# Fitting an antibody Fv to an HTH domain protein

A surface that mixes hydrophobic side chains with charged ones poses a double problem. A binder must cover the nonpolar patches closely, yet leave no neighboring charge or backbone group buried without a partner. The target here, an HTH domain protein from the Terrabacteria group, presents such a surface across helix, strand and loop. All structures and binding effects described below are computed, and none has been measured.

Target sequence: MNVGLNKTEKKVIELLIENPSMTSIELSEKIGVTKRTIERAFKSLQEKEMIERIGSKRDVNWIVAR

Starting Fv: VH: QVQLLESGGGLVQPGRSLRLSCAASGFTSNIRFDHWVRQPPGKGLEWVSGSFAVVGYSVYADSVKGRFTISRDSAKNSLHLQMNSLRVEDTALYYCAKNGRSPGSKSPRGRTMDIWGQGTMVTVSS VL: AIRMTQSPSSLSASVGDRVTITCRASQSIGRSVNWYQQKPGKAPNLLIYAAGGLQSGVPSRFSGSGSGTDFTLTISSLQPEDFATYYCQQDFRGPETFGGGTKVEIK

The two are predicted to dock like this:
């Protein structure tokens, strides 16, 4: 699946490769967008099967898989 | 059935370059060859590099950073490793490996390596 | 880079034995550990993903457990085809890293 990613989605992936535990707040601050924009990017990346949620509900890490 | 085949290894002097290739055959649409892994003779596995093709982002082991470049040829469905400034300690069997994630799977696979090639031998000596 | 320390580096065991191999990460990595088996002259095979998930086609005598920094691969009843070298690998953070390996030999 090689669908286009927007600028925010690409930056989210790059940051998660370096730190899979980053929160939506931390990502929003680093990228310079709203938390809601980050949450939409997460949803989109999951639907595109680019990131996987690994861990328990309390110790979630977002692993870039593709 | 996906199969991976590495090529481009050989005997070279220190300071020289080699370019390794990894070709995939079988059902290859949406297949990503994300990894190069090496194994010096009689020693353990060492992860070398990985490519996140969709974002154009690459990661390297510290031992090769600045000397090796991973790249992907989407048209040929092949993965490459350009190895510059080779050293004796780069002597190893070099594998390419496919990320284990299956499209549509609900079972998280992270960045596993589920299919490996047979390897191509790189020997760096005077 | 995250260091993965495997122990023991080698062990001798008999067919039917329960074998336990451990891997320790230099920082907490959640459950982002995978295990591989490698027989001489062959490429590695994936056994366990995400600390405890069993890869398709892998016998149920193989199991994995752990989270955080300490992880275990267990073979409940060693078979002749299980004499091999085993590696853990973290995929939490790039660059990815393998443990040093554990060679399982026949006693």
């Amino acid at each position: 699946m090689n669908v286009g990613l927007n600028k925010t989605e690409k930056k989210v992936i790059e940051l998660l490769i370096e730190n899979p535990s980053m929160t939506s707040i931390e990502l929003s601050e680093k990228i310079g967008v709203t938390k809601r924009t980050i949450e939409r990017a997460f949803k989109s990346l999951q639907e595109k099967e680019m990131i996987e949620r690994i861990g328990s509900k309390r110790d979630v890490n977002w692993i870039v898989a593709r | 059935q996906v199969q991976l085949l590495e090529s481009g290894g050989g005997l070279v002097q220190p300071g020289r370059s080699l370019r390794l290739s990894c070709a995939a055959s079988g059902f290859t649409s949406n297949i990503r060859f994300d990894h190069w892994v090496r194994q010096p003779p009689g020693k353990g596995l060492e992860w070398v590099s990985g490519s996140f093709a969709v974002v154009g982002y690459s990661v390297y082991a510290d031992s090769v950073k600045g000397r090796f470049t991973i790249s992907r040829d989407s048209a040929k469905n092949s993965l490459h490793l350009q190895m510059n400034s080779l050293r004796v300690e780069d002597t190893a069997l070099y594998y390419c490996a496919k990320n284990g994630r299956s499209p549509g799977s609900k079972s998280p696979r992270g960045r596993t390596m589920d299919i490996w090639g047979q390897g191509t031998m790189v020997t760096v000596s005077s | 880079a995250i260091r993965m320390t495997q122990s023991p580096s080698s062990l001798s065991a008999s067919v039917g034995d329960r074998v336990t191999i451990t891997c320790r990460a230099s920082q907490s990595i959640g459950r982002s550990v995978n295990w591989y088996q490698q027989k001489p002259g062959k490429a590695p095979n994936l056994l366990i993903y995400a600390a405890g998930g069993l890869q398709s086609g892998v016998p149920s005598r193989f199991s994995g457990s752990g989270s955080g920094t300490d992880f275990t691969l267990t073979i409940s009843s060693l078979q002749p085809e299980d004499f091999a070298t085993y590696y853990c690998q973290q995929d939490f953070r790039g660059p990815e890293t393998f443990g040093g390996g554990t060679k399982v030999e026949i006693k």

HC and LC mark residues of the antibody's heavy and light chains, numbered sequentially along each chain rather than by an antibody scheme. Residues without a prefix belong to the target.

In the starting model, CDR-H2 lies against a target helix: HC V55 meets K10 and I13, HC F52 meets I17, and HC Y57 hydrogen-bonds to E18. CDR-L3 binds the backbone at the end of that helix, while CDR-H3 reaches E49, E52 and the C-terminal residues. Each mutant is compared with the baseline, the best design up to that point.

## HC D34->L

Predicted affinity is essentially unchanged by HC D34->L. Neither the aspartate nor the leucine at this CDR-H1 position keeps a steady contact with the target. Elsewhere, HC R32 and HC F52 gain contact with M50, while HC R101 and HC R109 lose their bonds to E52. These shifts may offset one another, and the starting design remains the baseline.

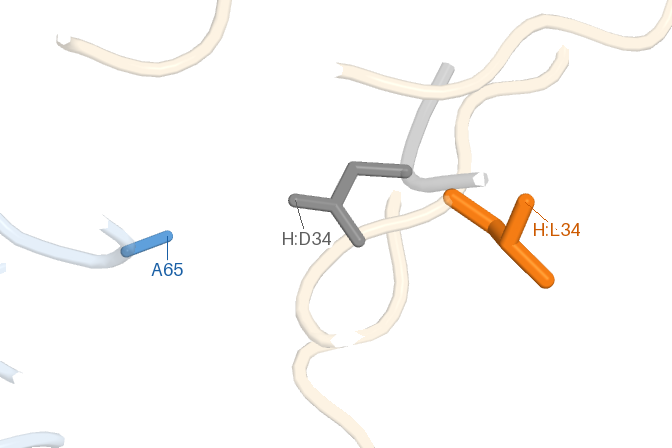
HC D34->L near target A65, with the old side chain in gray, the new one in orange and target residues in blue. Dashes in these pictures mark polar contacts in a single prediction; the text counts only contacts that most of the models share.

## LC G94->A

With LC G94->A in CDR-L3, predicted affinity rises. Both residues form the same backbone-to-backbone hydrogen bond with I17. Alanine allows fewer backbone conformations than glycine, so it may steady the loop in its binding shape. HC F52 also gains contact with I13 and HC Y57 lies against E18, although the salt bridge from HC R101 to E52 is lost. This mutant becomes the baseline.

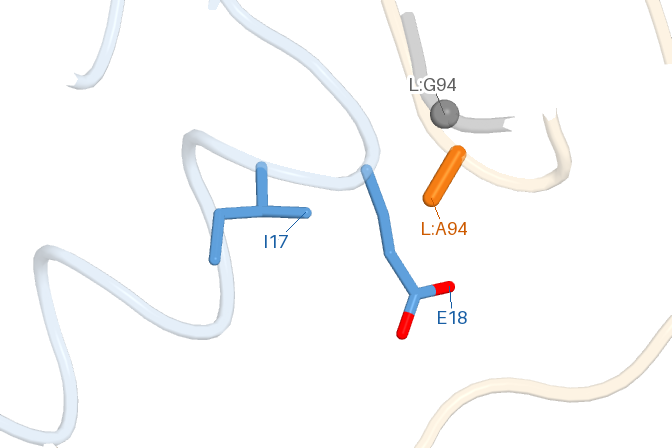
LC G94->A beside target I17 and E18.

## HC V55->R

The substitution HC V55->R makes predicted affinity fall steeply. In the baseline, this CDR-H2 valine rests against I13 and K10, whose side chain is hydrocarbon for most of its length. The mutant yields no reliable bound structure, so its contacts cannot be read. A long cationic side chain is plausibly a poor fit for a nonpolar patch beside a lysine. Valine stays.

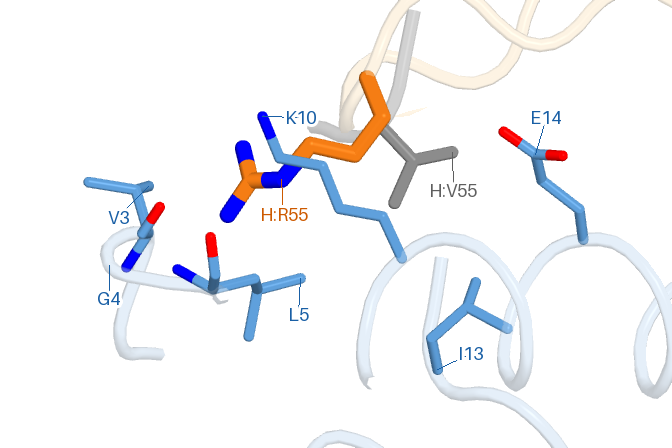
HC V55->R laid onto the earlier design's pose, with target L5, K10, I13 and E14 among the residues drawn.

## LC A94->N

Predicted affinity falls sharply with LC A94->N. Asparagine only grazes I17 and E18, and the backbone hydrogen bond that both glycine and alanine make with I17 is gone. The likely reading is that the backbones approach closely here, leaving room for a methyl group but not for a larger, polar amide. Alanine is retained.

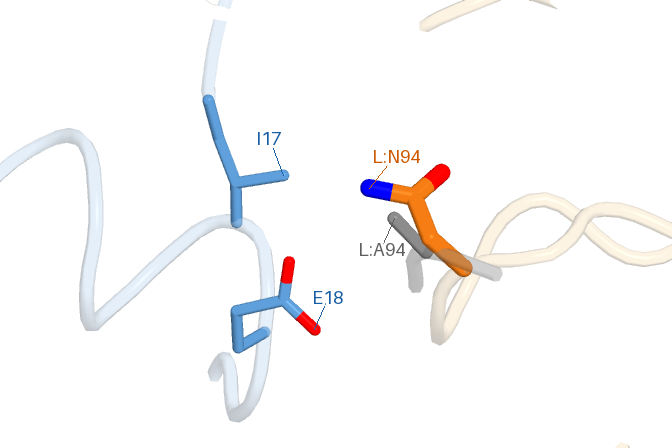
LC A94->N beside target I17 and E18.

## HC V55->I, HC Y57->R and HC R111->K

Combining HC V55->I, HC Y57->R and HC R111->K brings a large fall in predicted affinity. No dependable binding arrangement emerges. In the baseline, HC V55 touches K10 and I13, HC Y57 lies along E14 and E18 and hydrogen-bonds to the latter, and HC R111 contacts I63 and the like-charged R66. Arginine at HC 57 might seem a good match for the glutamates, but it gives up the flat aromatic ring. The loss cannot be assigned to any one substitution, and none is kept.

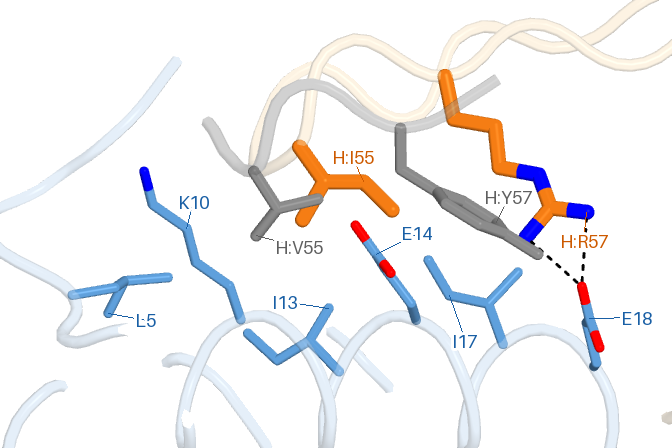
HC V55->I and HC Y57->R, with target K10, I13, E14, I17 and E18.

## HC G110->R

Predicted affinity rises when HC G110->R is introduced in CDR-H3. The glycine only brushes R66, and the arginine has no lasting target contact, so direct interactions do not explain the gain. New hydrogen bonds appear elsewhere, from HC R32 to the backbone of A65 and from HC N99 to the backbone of R66. Replacing glycine may reshape the loop so that the target's C-terminal end seats better. The mutant is the new baseline.

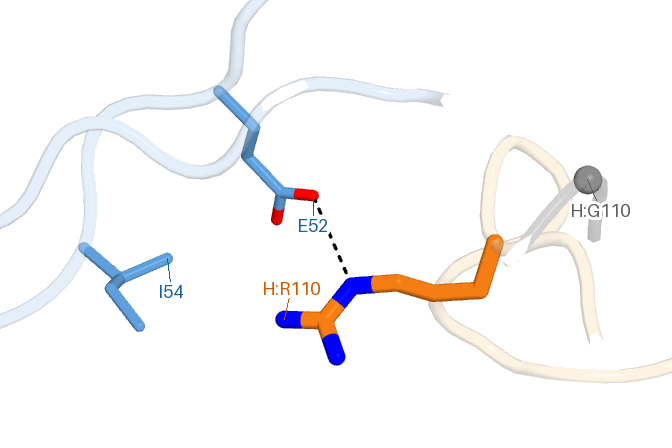
HC G110->R near target E52 and I54, with the old binder laid onto the new pose.

## HC F52->M, HC R111->Q and LC F92->Y

The mutant carrying HC F52->M, HC R111->Q and LC F92->Y shows a fall in predicted affinity. HC F52 spans I13, I17, M50, V64 and R66, whereas methionine reaches only V64. Glutamine at HC 111 weakens the contact with R66 to a glancing one. Tyrosine at LC 92 stays against P20 and N61 and adds a hydrogen bond to N61, but loses both I63 and the backbone bond to R66. Reduced hydrophobic coverage is a reasonable explanation, though the individual effects are not separated. The baseline stands.

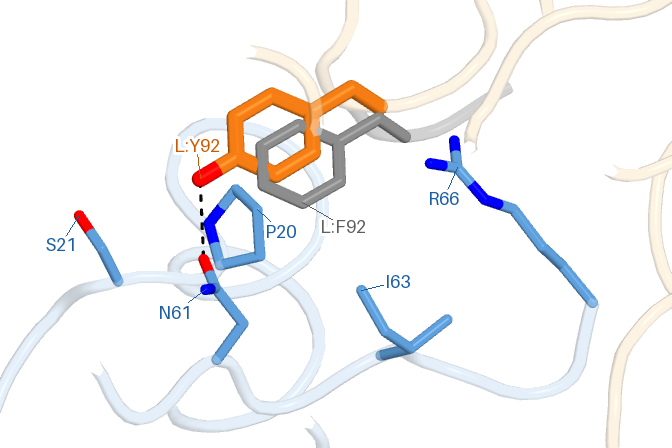
LC F92->Y, with target P20, S21, N61, I63 and R66.

## HC N99->D

Predicted affinity falls with HC N99->D. In the baseline, this CDR-H3 asparagine lies against R66 and hydrogen-bonds to its backbone. Aspartate forms a salt bridge with R66 instead, and the backbone bond from LC D91 to R66 also disappears. An amide can donate a hydrogen bond and a carboxylate cannot, which suggests that the new charge pair does not repay the lost backbone recognition. Asparagine stays.

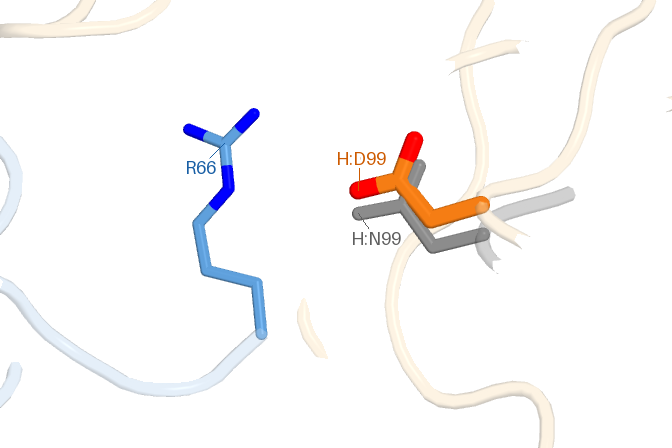
HC N99->D beside target R66.

## HC V54->L

The substitution HC V54->L leaves predicted affinity about level. This CDR-H2 valine touches V3 and L5, while leucine touches L5 and M50. One hydrophobic partner is traded for another, so the patch appears to accept either aliphatic shape. The baseline keeps valine.

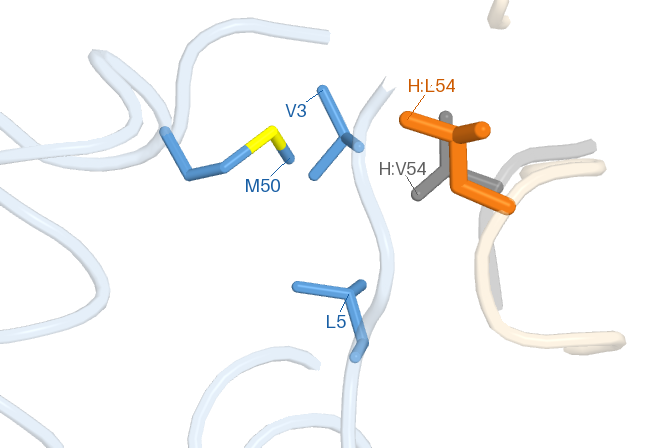
HC V54->L among target V3, L5 and M50.

## HC R101->S, HC R110->P and HC R111->H

Together, HC R101->S, HC R110->P and HC R111->H cause predicted affinity to fall. HC 101 and HC 110 lack persistent target contacts both before and after, and histidine at HC 111 still touches R66, so the contacts do not account for the result. Proline may constrain CDR-H3 unfavorably, or the loss of positive charge near E49 and E52 may matter. All three arginines are retained.

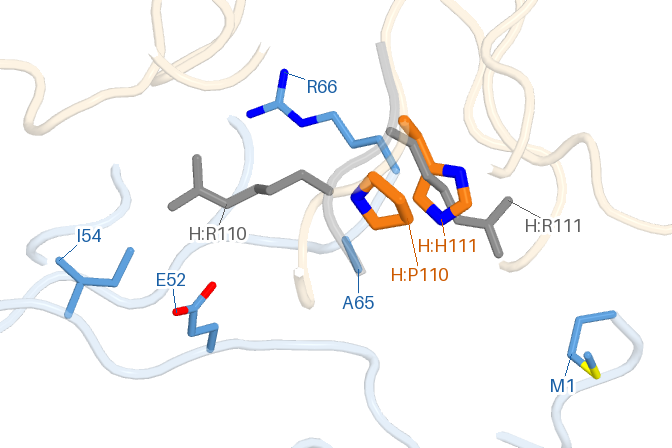
HC R111->H and HC R110->P, with target E52, I54, A65 and R66.

## HC V54->T, HC V59->Q and HC R109->Y

A steep fall in predicted affinity follows HC V54->T, HC V59->Q and HC R109->Y. The model finds no convincing way to seat this mutant. In the baseline, HC V54 meets V3 and L5, HC V59 has no stable target contact, and HC R109 only skims E49 and A65. Threonine would bring a hydroxyl to a hydrophobic patch, but either of the other substitutions could disturb a loop. The cause is unresolved, and the baseline is unchanged.

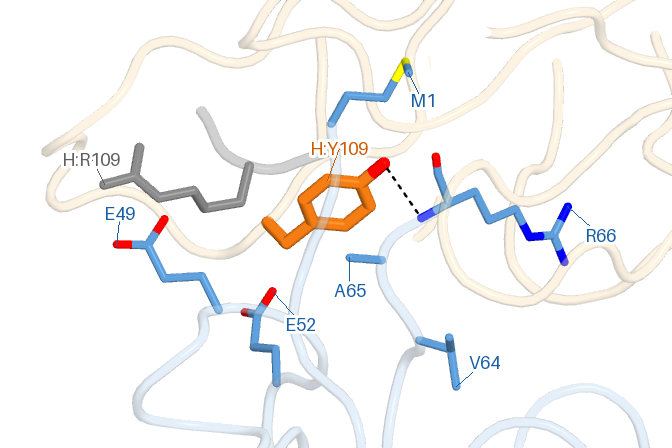
HC R109->Y, with target E49, E52, V64, A65 and R66.

## HC N99->S

With HC N99->S, predicted affinity falls a long way. Serine makes only faint contact with R66 and loses asparagine's hydrogen bond to its backbone. HC R32 now touches R66 but no longer bonds to A65, and HC F52 loses R66. Serine can donate a hydrogen bond but is probably too short to do so here. Taken with the aspartate result, this suggests that the position needs both the reach and the donor group of asparagine, which stays.

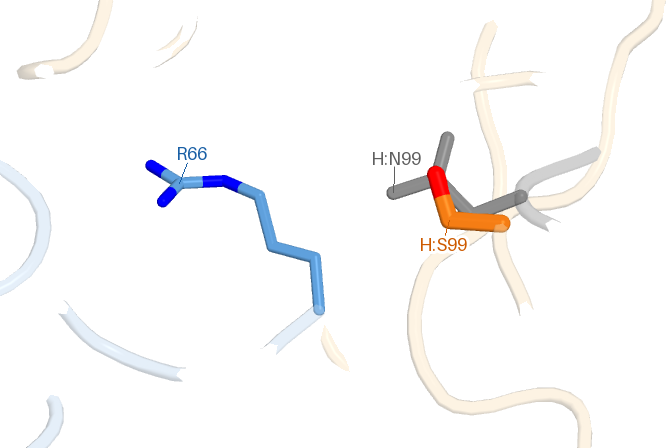
HC N99->S beside target R66.

## LC D91->S

Predicted affinity falls heavily with LC D91->S in CDR-L3. The baseline has a backbone hydrogen bond between LC D91 and R66, whereas serine scarcely reaches that residue. HC N99 loses its bond to R66 and HC F52 its contact there, and new contacts with M50, I63 and R66 from other residues do not compensate. The aspartate side chain may act indirectly, shaping the pocket or making it more hospitable to a cation. It is kept.

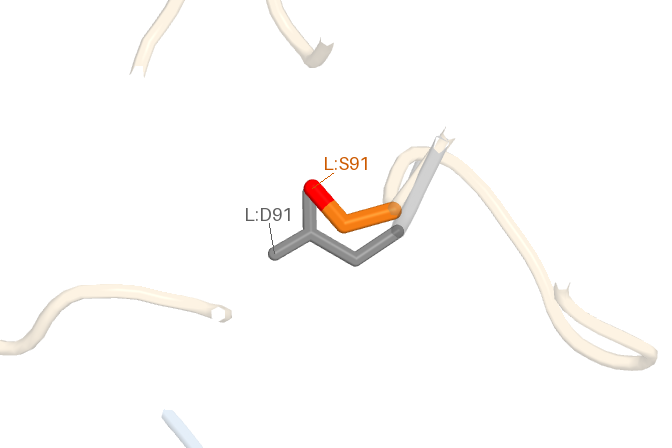
LC D91->S, with no target residue close enough to be drawn.

## HC R32->I, HC N99->V and LC E96->Q

The combination of HC R32->I, HC N99->V and LC E96->Q produces a large fall in predicted affinity. Isoleucine at HC 32 touches A65 and R66 but lacks arginine's hydrogen bond to the A65 backbone. Valine at HC 99 loses the bond to R66, and neutral glutamine at LC 96 loses the salt bridge to it. The binder also shifts on the target. Stripping polar partners from the C-terminal end is the probable cause, though each substitution's share is unknown. None is carried forward.

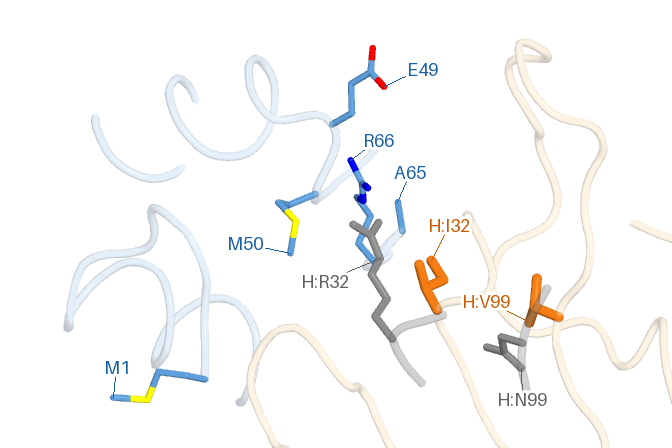
HC R32->I and HC N99->V, with target M50, A65 and R66 among the residues drawn.

## HC V55->I, LC G30->V and LC E96->D

For HC V55->I, LC G30->V and LC E96->D together, predicted affinity rises. Isoleucine keeps valine's contacts with K10 and I13 and extends to E14. In CDR-L1, the new valine reaches I54, where glycine made no steady contact. Aspartate at LC 96, though shorter than glutamate, preserves the salt bridge with R66. Elsewhere, LC A94 settles against I17 and HC R32 against R66.

Added nonpolar contact with the charge pair intact is a plausible explanation, but no single substitution can be credited. Isoleucine at HC 55 is evidently tolerated here, which hints that the earlier loss involved HC Y57->R or HC R111->K. This mutant becomes the baseline.

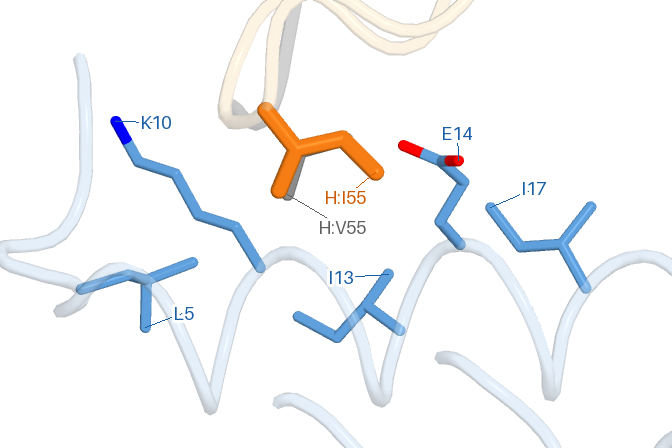
HC V55->I, with target L5, K10, I13, E14 and I17.

## The resulting design

The best design overall carries HC V55->I, HC G110->R, LC G30->V, LC G94->A and LC E96->D. Its predicted affinity is far above that of the start, and its interface is modelled with confidence.

Final Fv: VH: QVQLLESGGGLVQPGRSLRLSCAASGFTSNIRFDHWVRQPPGKGLEWVSGSFAVIGYSVYADSVKGRFTISRDSAKNSLHLQMNSLRVEDTALYYCAKNGRSPGSKSPRRRTMDIWGQGTMVTVSS VL: AIRMTQSPSSLSASVGDRVTITCRASQSIVRSVNWYQQKPGKAPNLLIYAAGGLQSGVPSRFSGSGSGTDFTLTISSLQPEDFATYYCQQDFRAPDTFGGGTKVEIK

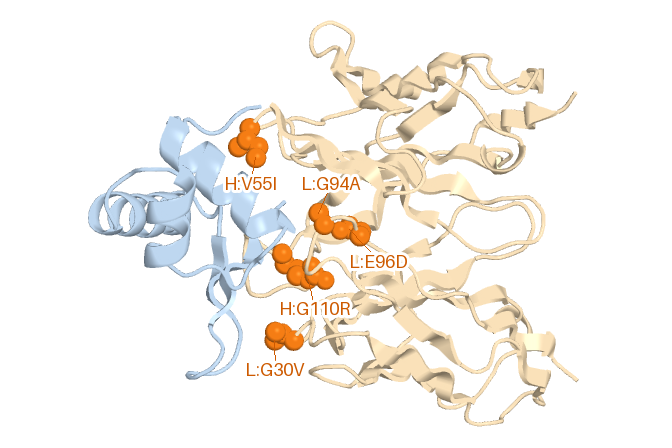
The whole final complex, with the target in pale blue, the binder in pale orange and side chains that differ from the start as orange spheres.

## What this target wants from a binder

The predictions favor nonpolar coverage of the helix and its neighbors. The best design places phenylalanine at HC 52 over I13, I17, M50 and V64, a branched aliphatic residue at HC 55 against K10 and I13, and tyrosine at HC 57 along E14 and E18. LC F92 covers P20, N61 and I63, and LC V30 meets I54, although the aromatic residues and this valine are never tested singly. HC 54 accepts valine or leucine. LC 94 favors alanine, small enough to preserve the backbone bond with I17.

At the target's C-terminal end, the predictions favor precise polar partners: asparagine at HC 99 for the R66 backbone, aspartate at LC 91, an acidic residue at LC 96 for the salt bridge, and HC R32 for the A65 backbone. The evidence is firmest for the first two. Arginine is preferred to glycine at HC 110, apparently through an indirect effect.

The predictions argue against arginine at HC 55, asparagine at LC 94, serine at HC 99 or LC 91, and trading the backbone hydrogen bond at HC 99 for an extra salt bridge.